The target is sporulation protein YabP from Coprobacillaceae: MENSIHFEQTPFHHIYLKDRKTLELTGVKNIESFDSLEFLIETTLGYLNIKGSNLSLIRLDQEKCEVSIKGQIDSLNYLAQKKETKNKESMFDKLLK

The starting binder is a nanobody, numbered sequentially along its chain: QVQLVESGGGLVRTGGSLRLSCAASGSGLGSNQYKWYRQAPGLQREWIATIFKDGQPFYASSVEGRFTGSRENEETVYLYLNNLEPEDTAVYYCEVKDRRDRKTYWGQGTQVTVSS

Computed backbone of the complex, before any changes:
């Protein structure tokens, strides 16, 4: 009970791609950068790189964690997750040497 | 390291208008995007608007049509508050995420008070 989270969790991350022209995303935490050829988006499940042509951001609702993109969609790639080294584990390994 | 200063708040009547400013300083600011938030007493901070580096703004539904965000340059953004209502009373904050260190920076806030 004492460890209950008192705030809303981020919504699920879904991708809806229609005709390679309209892309609807949920579970979006931030748009890191974009231009007409590329988007870099932070999602609840990692960074997503979207490439294409004539890409534009049509809708951003940060409260709902939603993004809509239009253009010609060529690829969607989740970037490799960086190794996360917890300080405890690193310090623990140091102590065991 | 980034420093932000919000300004332009004040006391206005219902239906009034204000222009808020956010001035950022520090190295490496050129491609940053800016966000506006507000916080009324006893409530959580509320996202209001995002202004991208090309100046394109996006708004929360609660303020769309009344508020306008704009970007003068890499270091200065504005938020125009129009048709203000008592419910818009809050401290308004500017936020930027530094792309180099990936840290989020906030200003001290500027108070907006709307009287009936």
């Amino acid at each position: 009970m004492e460890n209950s989270i008192h705030f809303e969790q981020t919504p699920f991350h879904h991708i809806y791609l229609k005709d390679r022209k309209t892309l609807e995303l949920t579970g979006v935490k931030n748009i890191e950068s974009f231009d007409s050829l590329e988007f870099l988006i932070e999602t609840t499940l990692g960074y997503l790189n979207i490439k294409g042509s004539n890409l534009s951001l049509i809708r951003l609702d940060q409260e709902k964690c939603e993004v809509s993109i239009k253009g010609q969609i060529d690829s969607l790639n989740y970037l490799a997750q960086k190794k996360e080294t917890k300080n405890k584990e690193s310090m623990f390994d140091k102590l065991l040497k | 390291q980034v420093q932000l200063v919000e300004s332009g708040g004040g006391l206005v009547r219902t239906g009034g208008s204000l222009r808020l400013s956010c001035a950022a300083s520090g190295s490496g600011l050129g491609s940053n995007q800016y966000k506006w938030y507000r916080q009324a007493p006893g409530l959580q901070r509320e996202w209001i608007a995002t202004i991208f580096k090309d100046g394109q703004p996006f708004y929360a539904s609660s303020v769309e049509g009344r508020f306008t965000g704009s970007r003068e340059n890499e270091e200065t953004v504005y938020l125009y508050l129009n048709n203000l209502e008592p419910e818009d009373t809050a401290v308004y904050y500017c936020e930027v995420k530094d792309r180099r260190d990936r840290k989020t920076y906030w200003g001290q806030g500027t108070q907006v008070t709307v009287s009936s």

All structures and outcomes described here are computed predictions, and none is an experimental measurement.

With the binder swaps phenylalanine 58 to isoleucine and arginine 99 to isoleucine, predicted binding weakens sharply. In the starting design, which remains the reference, Phe58 of CDR2 lies against target Leu57, Ile58, Arg59 and Leu60, while Arg99 of CDR3 only grazes target Glu32. The candidate has no reliable pose. Loss of the aromatic packing is the likelier cause, although the swaps are not separated.

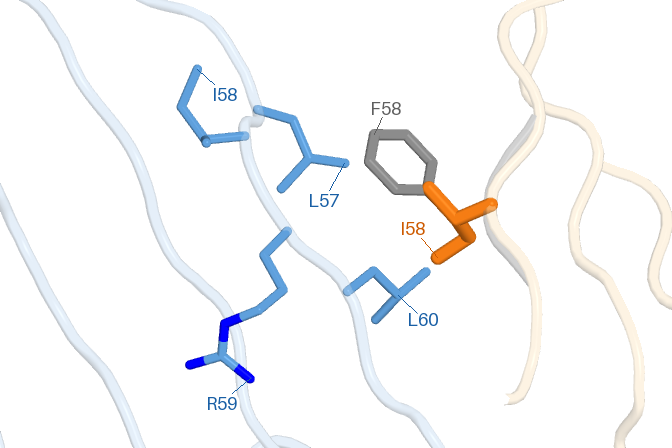
Phenylalanine 58 to isoleucine, with the old side chain in gray, the new one in orange, and target Leu57, Ile58, Arg59 and Leu60 in blue. Throughout, dashed lines are the polar contacts of just the one model drawn; only those that persist from model to model count as bonds in the text.

Serine 31 to isoleucine, in CDR1, is predicted to strengthen binding. Neither side chain touches the target consistently, but the neighboring binder Asn32 gains a hydrogen bond to the backbone of target Glu32. The benefit may therefore come from how the loop sits. This candidate becomes the reference.

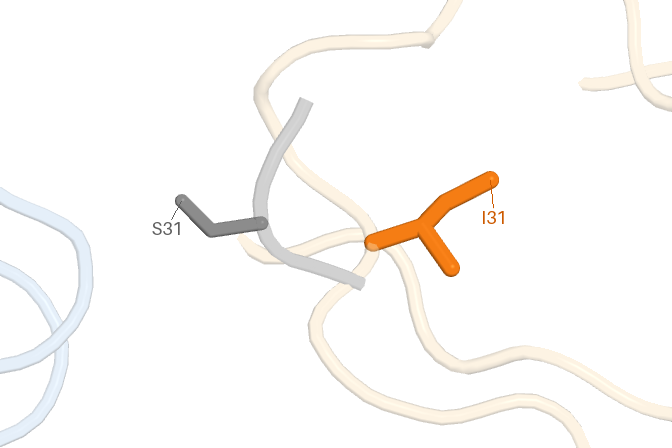
Serine 31 to isoleucine, with no target residue near enough to draw.

Engineered into the reference, lysine 35 to tyrosine greatly loosens modelled binding. Lys35 of CDR1 hydrogen-bonds to target Asn30 and Gln62, and the candidate cannot be placed with confidence. A rigid ring probably cannot serve these two amides as the flexible, amine-tipped lysine does.

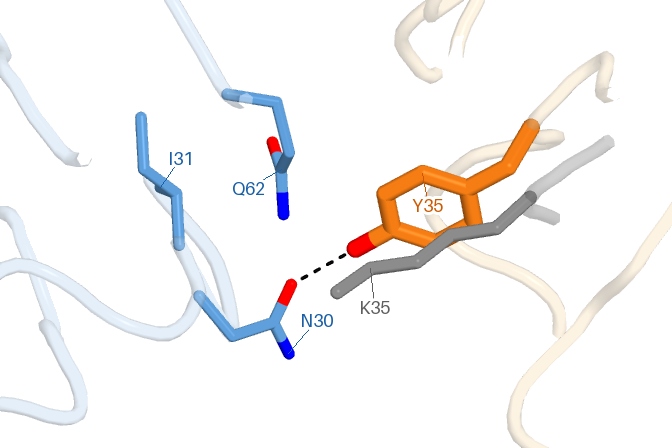
Lysine 35 to tyrosine, beside target Asn30, Ile31 and Gln62.

For arginine 99 to tyrosine, the model expects binding to hold. In the reference, binder Arg99 rests on target Leu96. Tyrosine keeps that contact, reaches target Phe92 and hydrogen-bonds to the backbone of target Glu32. These additions bring no clear advantage, and the swap is not kept.

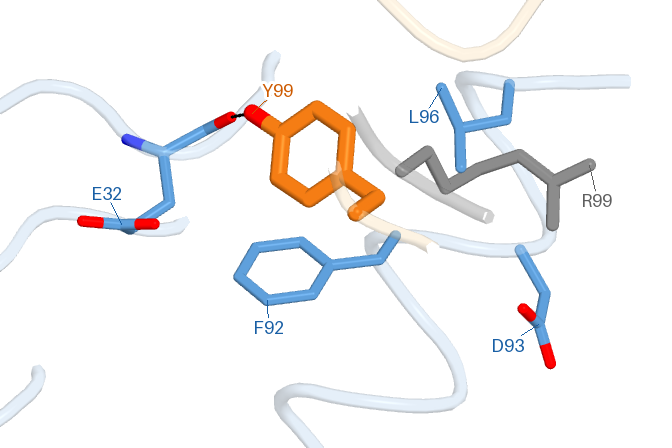
Arginine 99 to tyrosine, among target Glu32, Phe92, Asp93 and Leu96.

With lysine 35 to aspartate, predicted binding drops steeply. The bonds to target Asn30 and Gln62 give way to an uncertain pose. Aspartate is short, negative and unable to donate hydrogen bonds when ionized, any of which could make it a poor substitute.

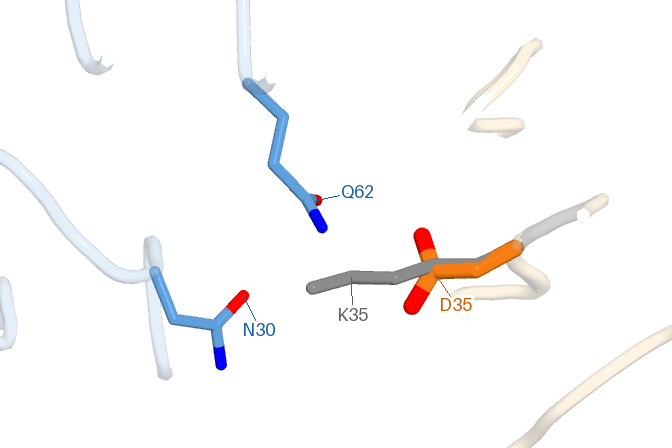
Lysine 35 to aspartate, beside target Asn30 and Gln62.

Phenylalanine 58 to threonine is expected to weaken binding severely. No dependable complex emerges, plausibly because a small polar side chain cannot cover the target strand from Leu57 to Leu60 as the ring does.

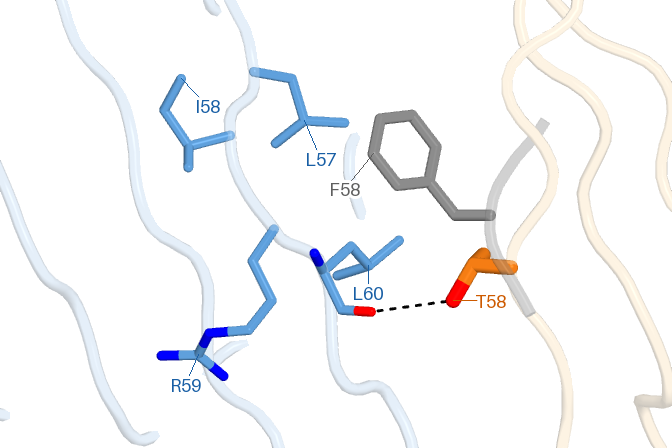
Phenylalanine 58 to threonine, along target Leu57 through Leu60.

Introduced into the reference, phenylalanine 58 to leucine loosens computed binding by a wide margin. Leucine offers the same target strand a nonpolar surface, yet the pose is again unresolved. Hydrophobicity alone seems insufficient, suggesting that the broad, flat ring matters.

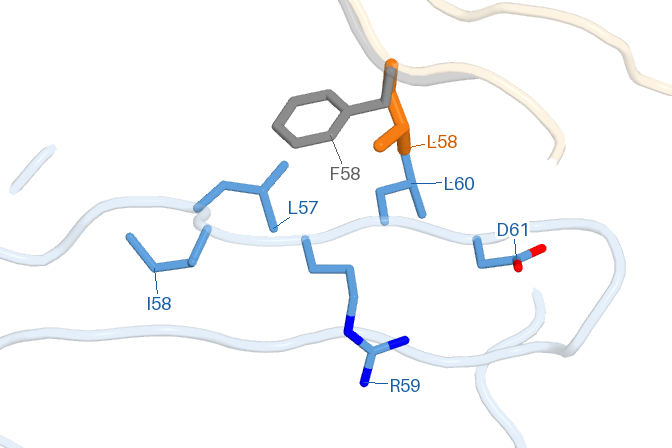
Phenylalanine 58 to leucine, along target Leu57 through Asp61.

For asparagine 32 to phenylalanine, in CDR1, the model expects binding to rise. The binder trades its hydrogen bond to the backbone of target Glu32 for packing across target Glu32, Ser33 and Phe34. Covering this strand with a ring appears to be worth more than the polar contact. The candidate, carrying Ile31 and Phe32, becomes the reference.

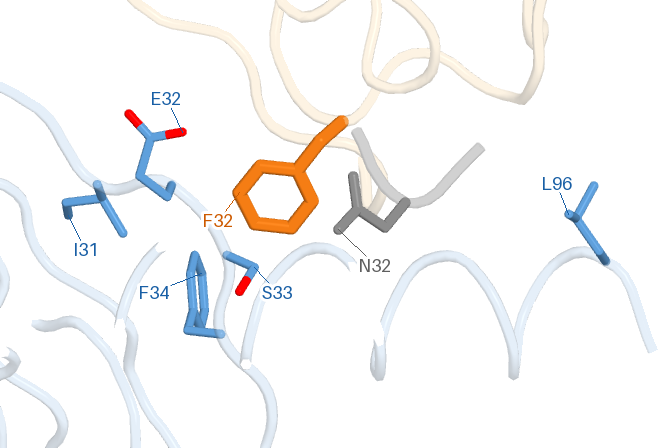
Asparagine 32 to phenylalanine, near target Ile31 through Phe34 and Leu96.

With arginine 102 to glutamine, in CDR3, predicted binding holds steady. Arginine only brushes target Lys88, Glu89 and Phe92, whereas glutamine settles against that phenylalanine. The closer contact seems to matter little, and the reference stands.

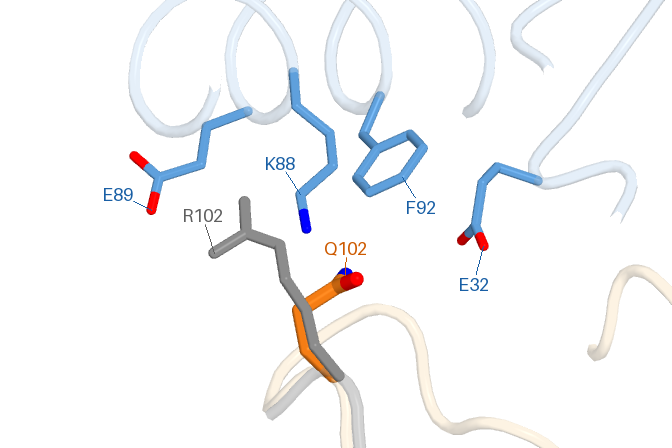
Arginine 102 to glutamine, near target Glu32, Lys88, Glu89 and Phe92.

Phenylalanine 58 to tyrosine, together with arginine 99 to tyrosine, weakens modelled binding. Binder Tyr58 retains contact with target Leu57, Arg59 and Leu60 and adds a hydrogen bond to the Leu57 backbone. Binder position 99 extends its packing from target Leu95 to Phe92 and Leu96 as well, and binder Phe32 and Lys53 also engage Leu95. These gains do not explain the decline. Since Tyr99 alone is neutral in an earlier reference, suspicion falls on the hydroxyl at position 58, which may be costly to bury.

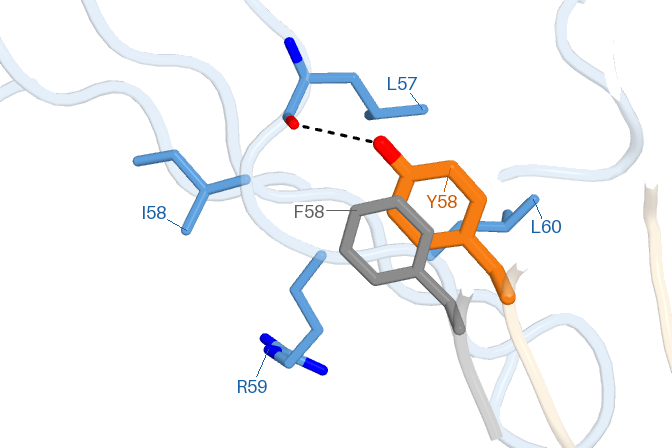
Phenylalanine 58 to tyrosine, along target Leu57 through Leu60.

Built into the reference together, lysine 35 to threonine and phenylalanine 52 to tyrosine greatly loosen predicted binding. Phe52 of CDR2 sits in a hydrophobic patch formed by target Phe34, Leu57 and Leu60. A hydroxyl may be unwelcome there, and threonine is probably too short to span target Asn30 and Gln62. Either swap could account for the lack of a credible pose.

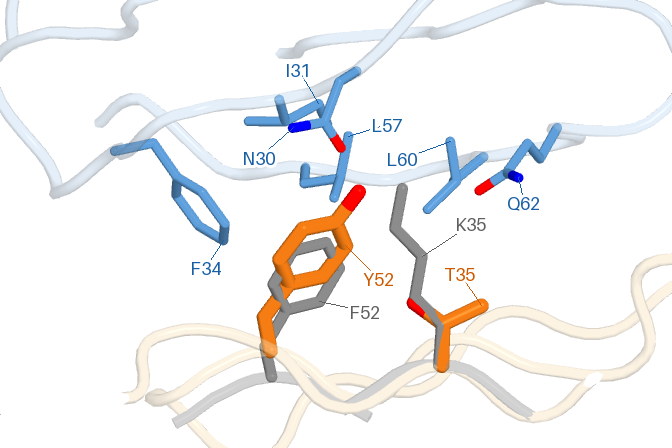
Lysine 35 to threonine and phenylalanine 52 to tyrosine, with target Asn30, Ile31, Phe34, Leu57, Leu60 and Gln62.

For tyrosine 59 to phenylalanine with arginine 102 to glutamate, the model expects little change in binding. Either ring at CDR2 position 59 only skims target Leu60. Binder Glu102 forms a salt bridge with target Lys88, and binder Phe32 and Lys53 pick up target Leu95. However, Glu102 also approaches target Glu32, and binder Lys97 approaches target Lys88, so repulsion between like charges may cancel the gains. Neither swap is retained.

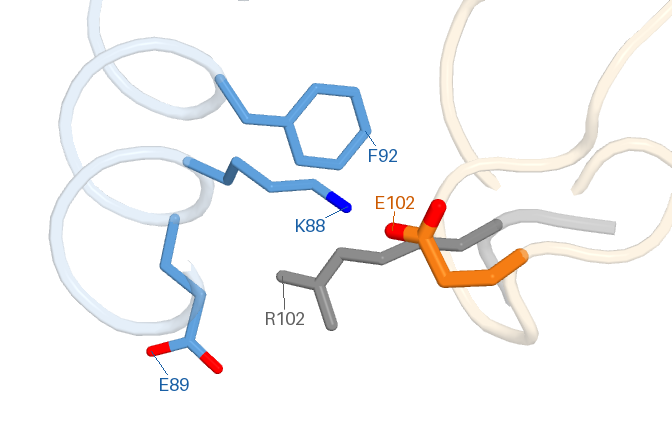
Arginine 102 to glutamate, near target Lys88, Glu89 and Phe92.

With phenylalanine 32 to tyrosine, computed binding weakens. The ring stays on target Ser33 and Phe34 and gains a hydrogen bond to the Phe34 backbone, but no longer covers target Glu32. Once more, packing at this position appears to outweigh a backbone hydrogen bond.

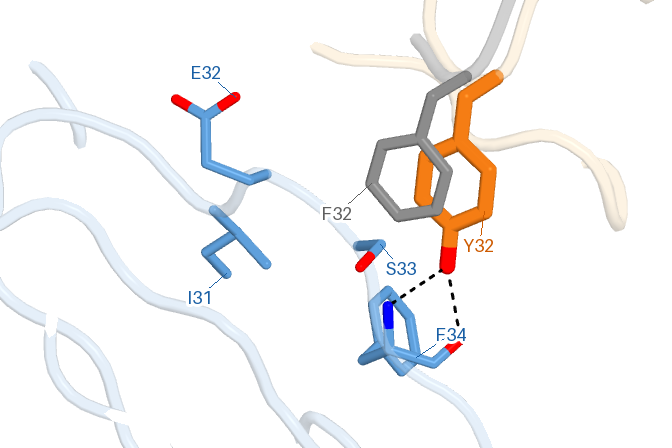
Phenylalanine 32 to tyrosine, along target Ile31 through Phe34.

Phenylalanine 52 to tryptophan is predicted to weaken binding drastically. The phenyl ring fits against target Phe34, Leu57 and Leu60, whereas the candidate finds no convincing placement. The patch may lack room for the larger indole.

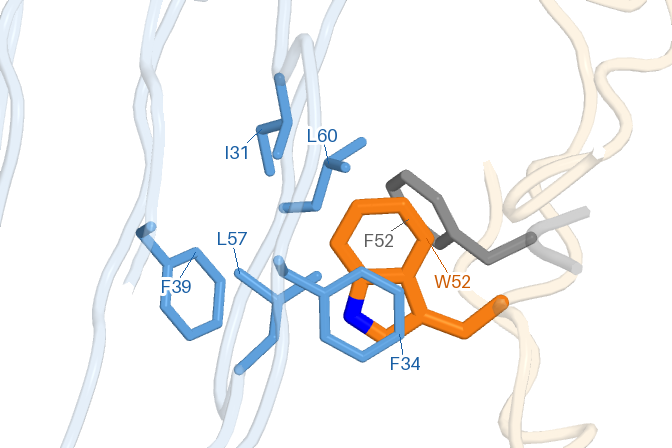
Phenylalanine 52 to tryptophan, among target Ile31, Phe34, Phe39, Leu57 and Leu60.

Placed in the reference, lysine 35 to leucine loosens modelled binding severely. Leucine makes only glancing contact with target Gln62, and the hydrogen bonds to that residue and target Asn30 disappear. Tyr37 in the binder framework also loses its bond to Gln62. As with the other replacements here, the missing feature seems to be a long side chain ending in a charged donor.

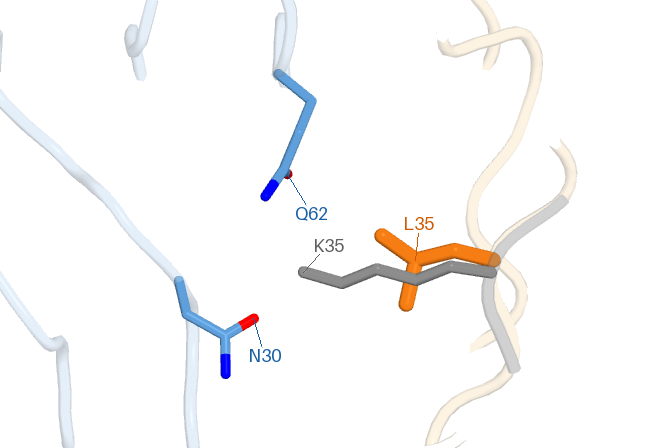
Lysine 35 to leucine, beside target Asn30 and Gln62.

For phenylalanine 32 to tryptophan, the model expects binding to fall steeply. Tryptophan still covers target Glu32, Ser33 and Phe34 and adds a hydrogen bond to the Glu32 backbone, while binder Gln56 bonds to the backbone of target Leu57. The contacts leave the loss unexplained, though the bulkier ring may strain the fit.

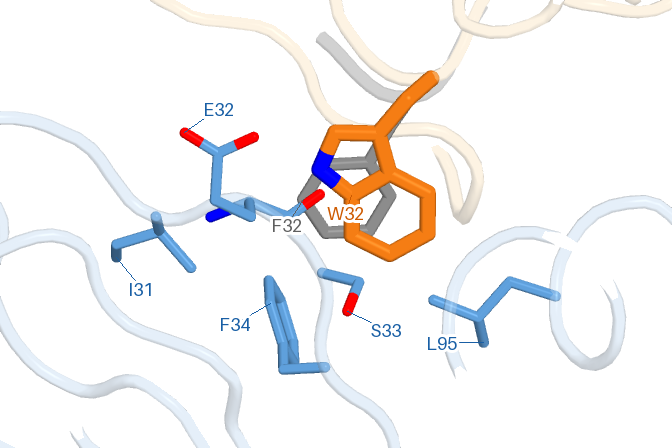
Phenylalanine 32 to tryptophan, near target Ile31 through Phe34 and Leu95.

With lysine 103 to arginine, in CDR3, predicted binding stays about level. The charge is conserved and neither residue makes lasting contact with the target. The reference keeps its lysine.

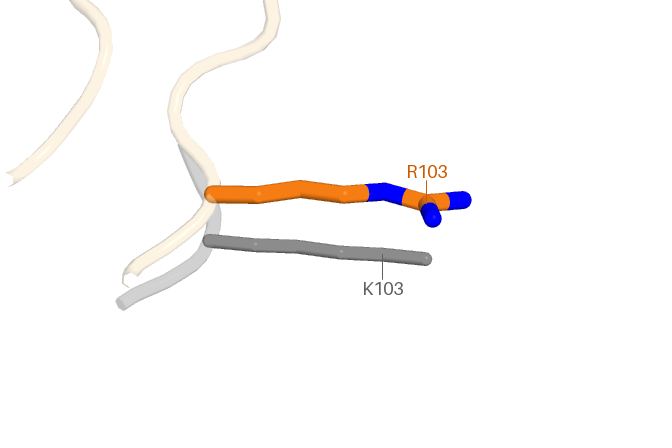
Lysine 103 to arginine, with no target residue near enough to draw.

Glutamine 33 to serine, paired with tyrosine 34 to glutamine, strengthens predicted binding. In CDR1, Gln33 hydrogen-bonds to the backbone of target Ile31, whereas serine merely grazes target Asn30. Binder position 34 has no persistent contact in either form. Elsewhere, binder Phe52 gains packing with target Ile31, and binder Lys97 leans on target Glu32 and forms a salt bridge with target Glu42. Target Gln62 loses its packing with binder Lys35 and its bond to binder Tyr37. The pair may let the binder reseat itself, but neither swap can be credited alone. Both enter the reference.

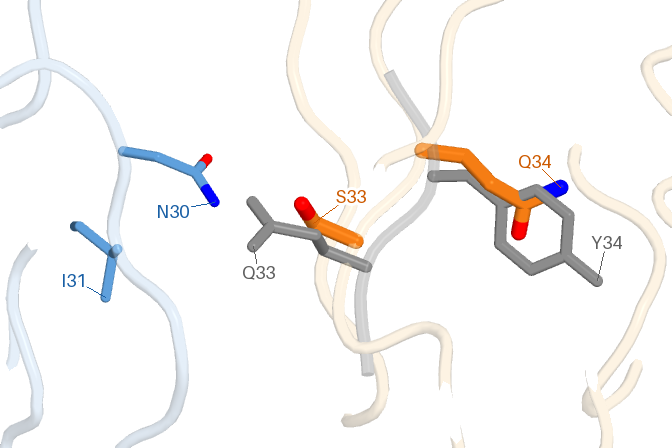
Glutamine 33 to serine and tyrosine 34 to glutamine, near target Asn30 and Ile31.

Engineered into this reference, phenylalanine 32 to tyrosine and phenylalanine 58 to leucine sharply loosen expected binding. The original rings cover two target stretches, Glu32 through Phe34 and Leu57, Arg59 and Leu60, and the candidate has no trustworthy pose. Each swap is also unfavorable alone in an earlier reference, the leucine more so.

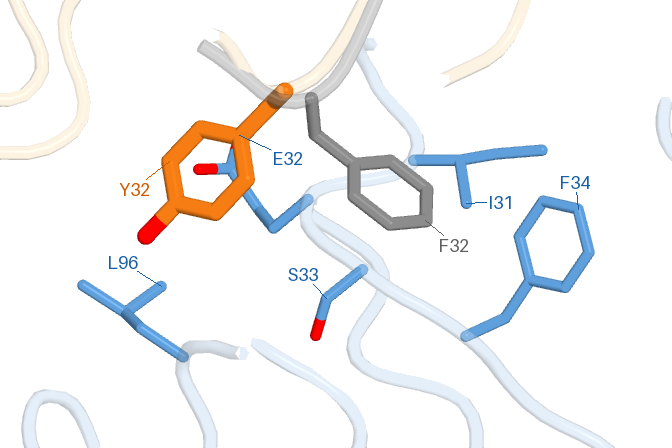
Phenylalanine 32 to tyrosine, near target Ile31 through Phe34 and Leu96.

The best design combines serine 31 to isoleucine, asparagine 32 to phenylalanine, glutamine 33 to serine and tyrosine 34 to glutamine. It is predicted to bind far better than the starting nanobody, through a confidently modelled interface. Its sequence is: QVQLVESGGGLVRTGGSLRLSCAASGSGLGIFSQKWYRQAPGLQREWIATIFKDGQPFYASSVEGRFTGSRENEETVYLYLNNLEPEDTAVYYCEVKDRRDRKTYWGQGTQVTVSS

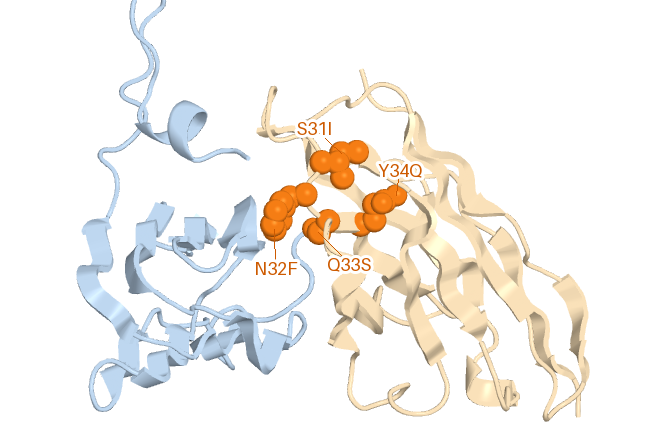
The final complex, with the target in pale blue, the binder in pale orange and the side chains that differ from the start as orange spheres.

Against YabP, the predictions favor phenylalanine at binder positions 32, 52 and 58. Phe32 covers target Glu32 through Phe34, Phe52 fits among target Ile31, Phe34, Leu57 and Leu60, and Phe58 lies over target Leu57, Arg59 and Leu60. They also favor binder Lys35, which reaches target Asn30 and Gln62. Binder Ile31 and the Ser33 and Gln34 pair appear to help indirectly.

The remaining interface includes binder Trp47 on target Asp61 and Gln62, binder Thr50 on target Leu60, and binder Lys97 against target Glu32, Glu42 and Tyr47, although no swap tests these positions. Binder positions 59, 99, 102 and 103 accept some changes without predicted gain. The predictions argue against replacing Lys35, shrinking the ring at 58 to a nonaromatic side chain, and placing tryptophan at 32 or 52. Tyrosine is disfavored at 32 and, on the evidence of paired swaps only, at 52 and 58. At these aromatic sites, a ring of the right size appears to count for more than an added hydrogen bond.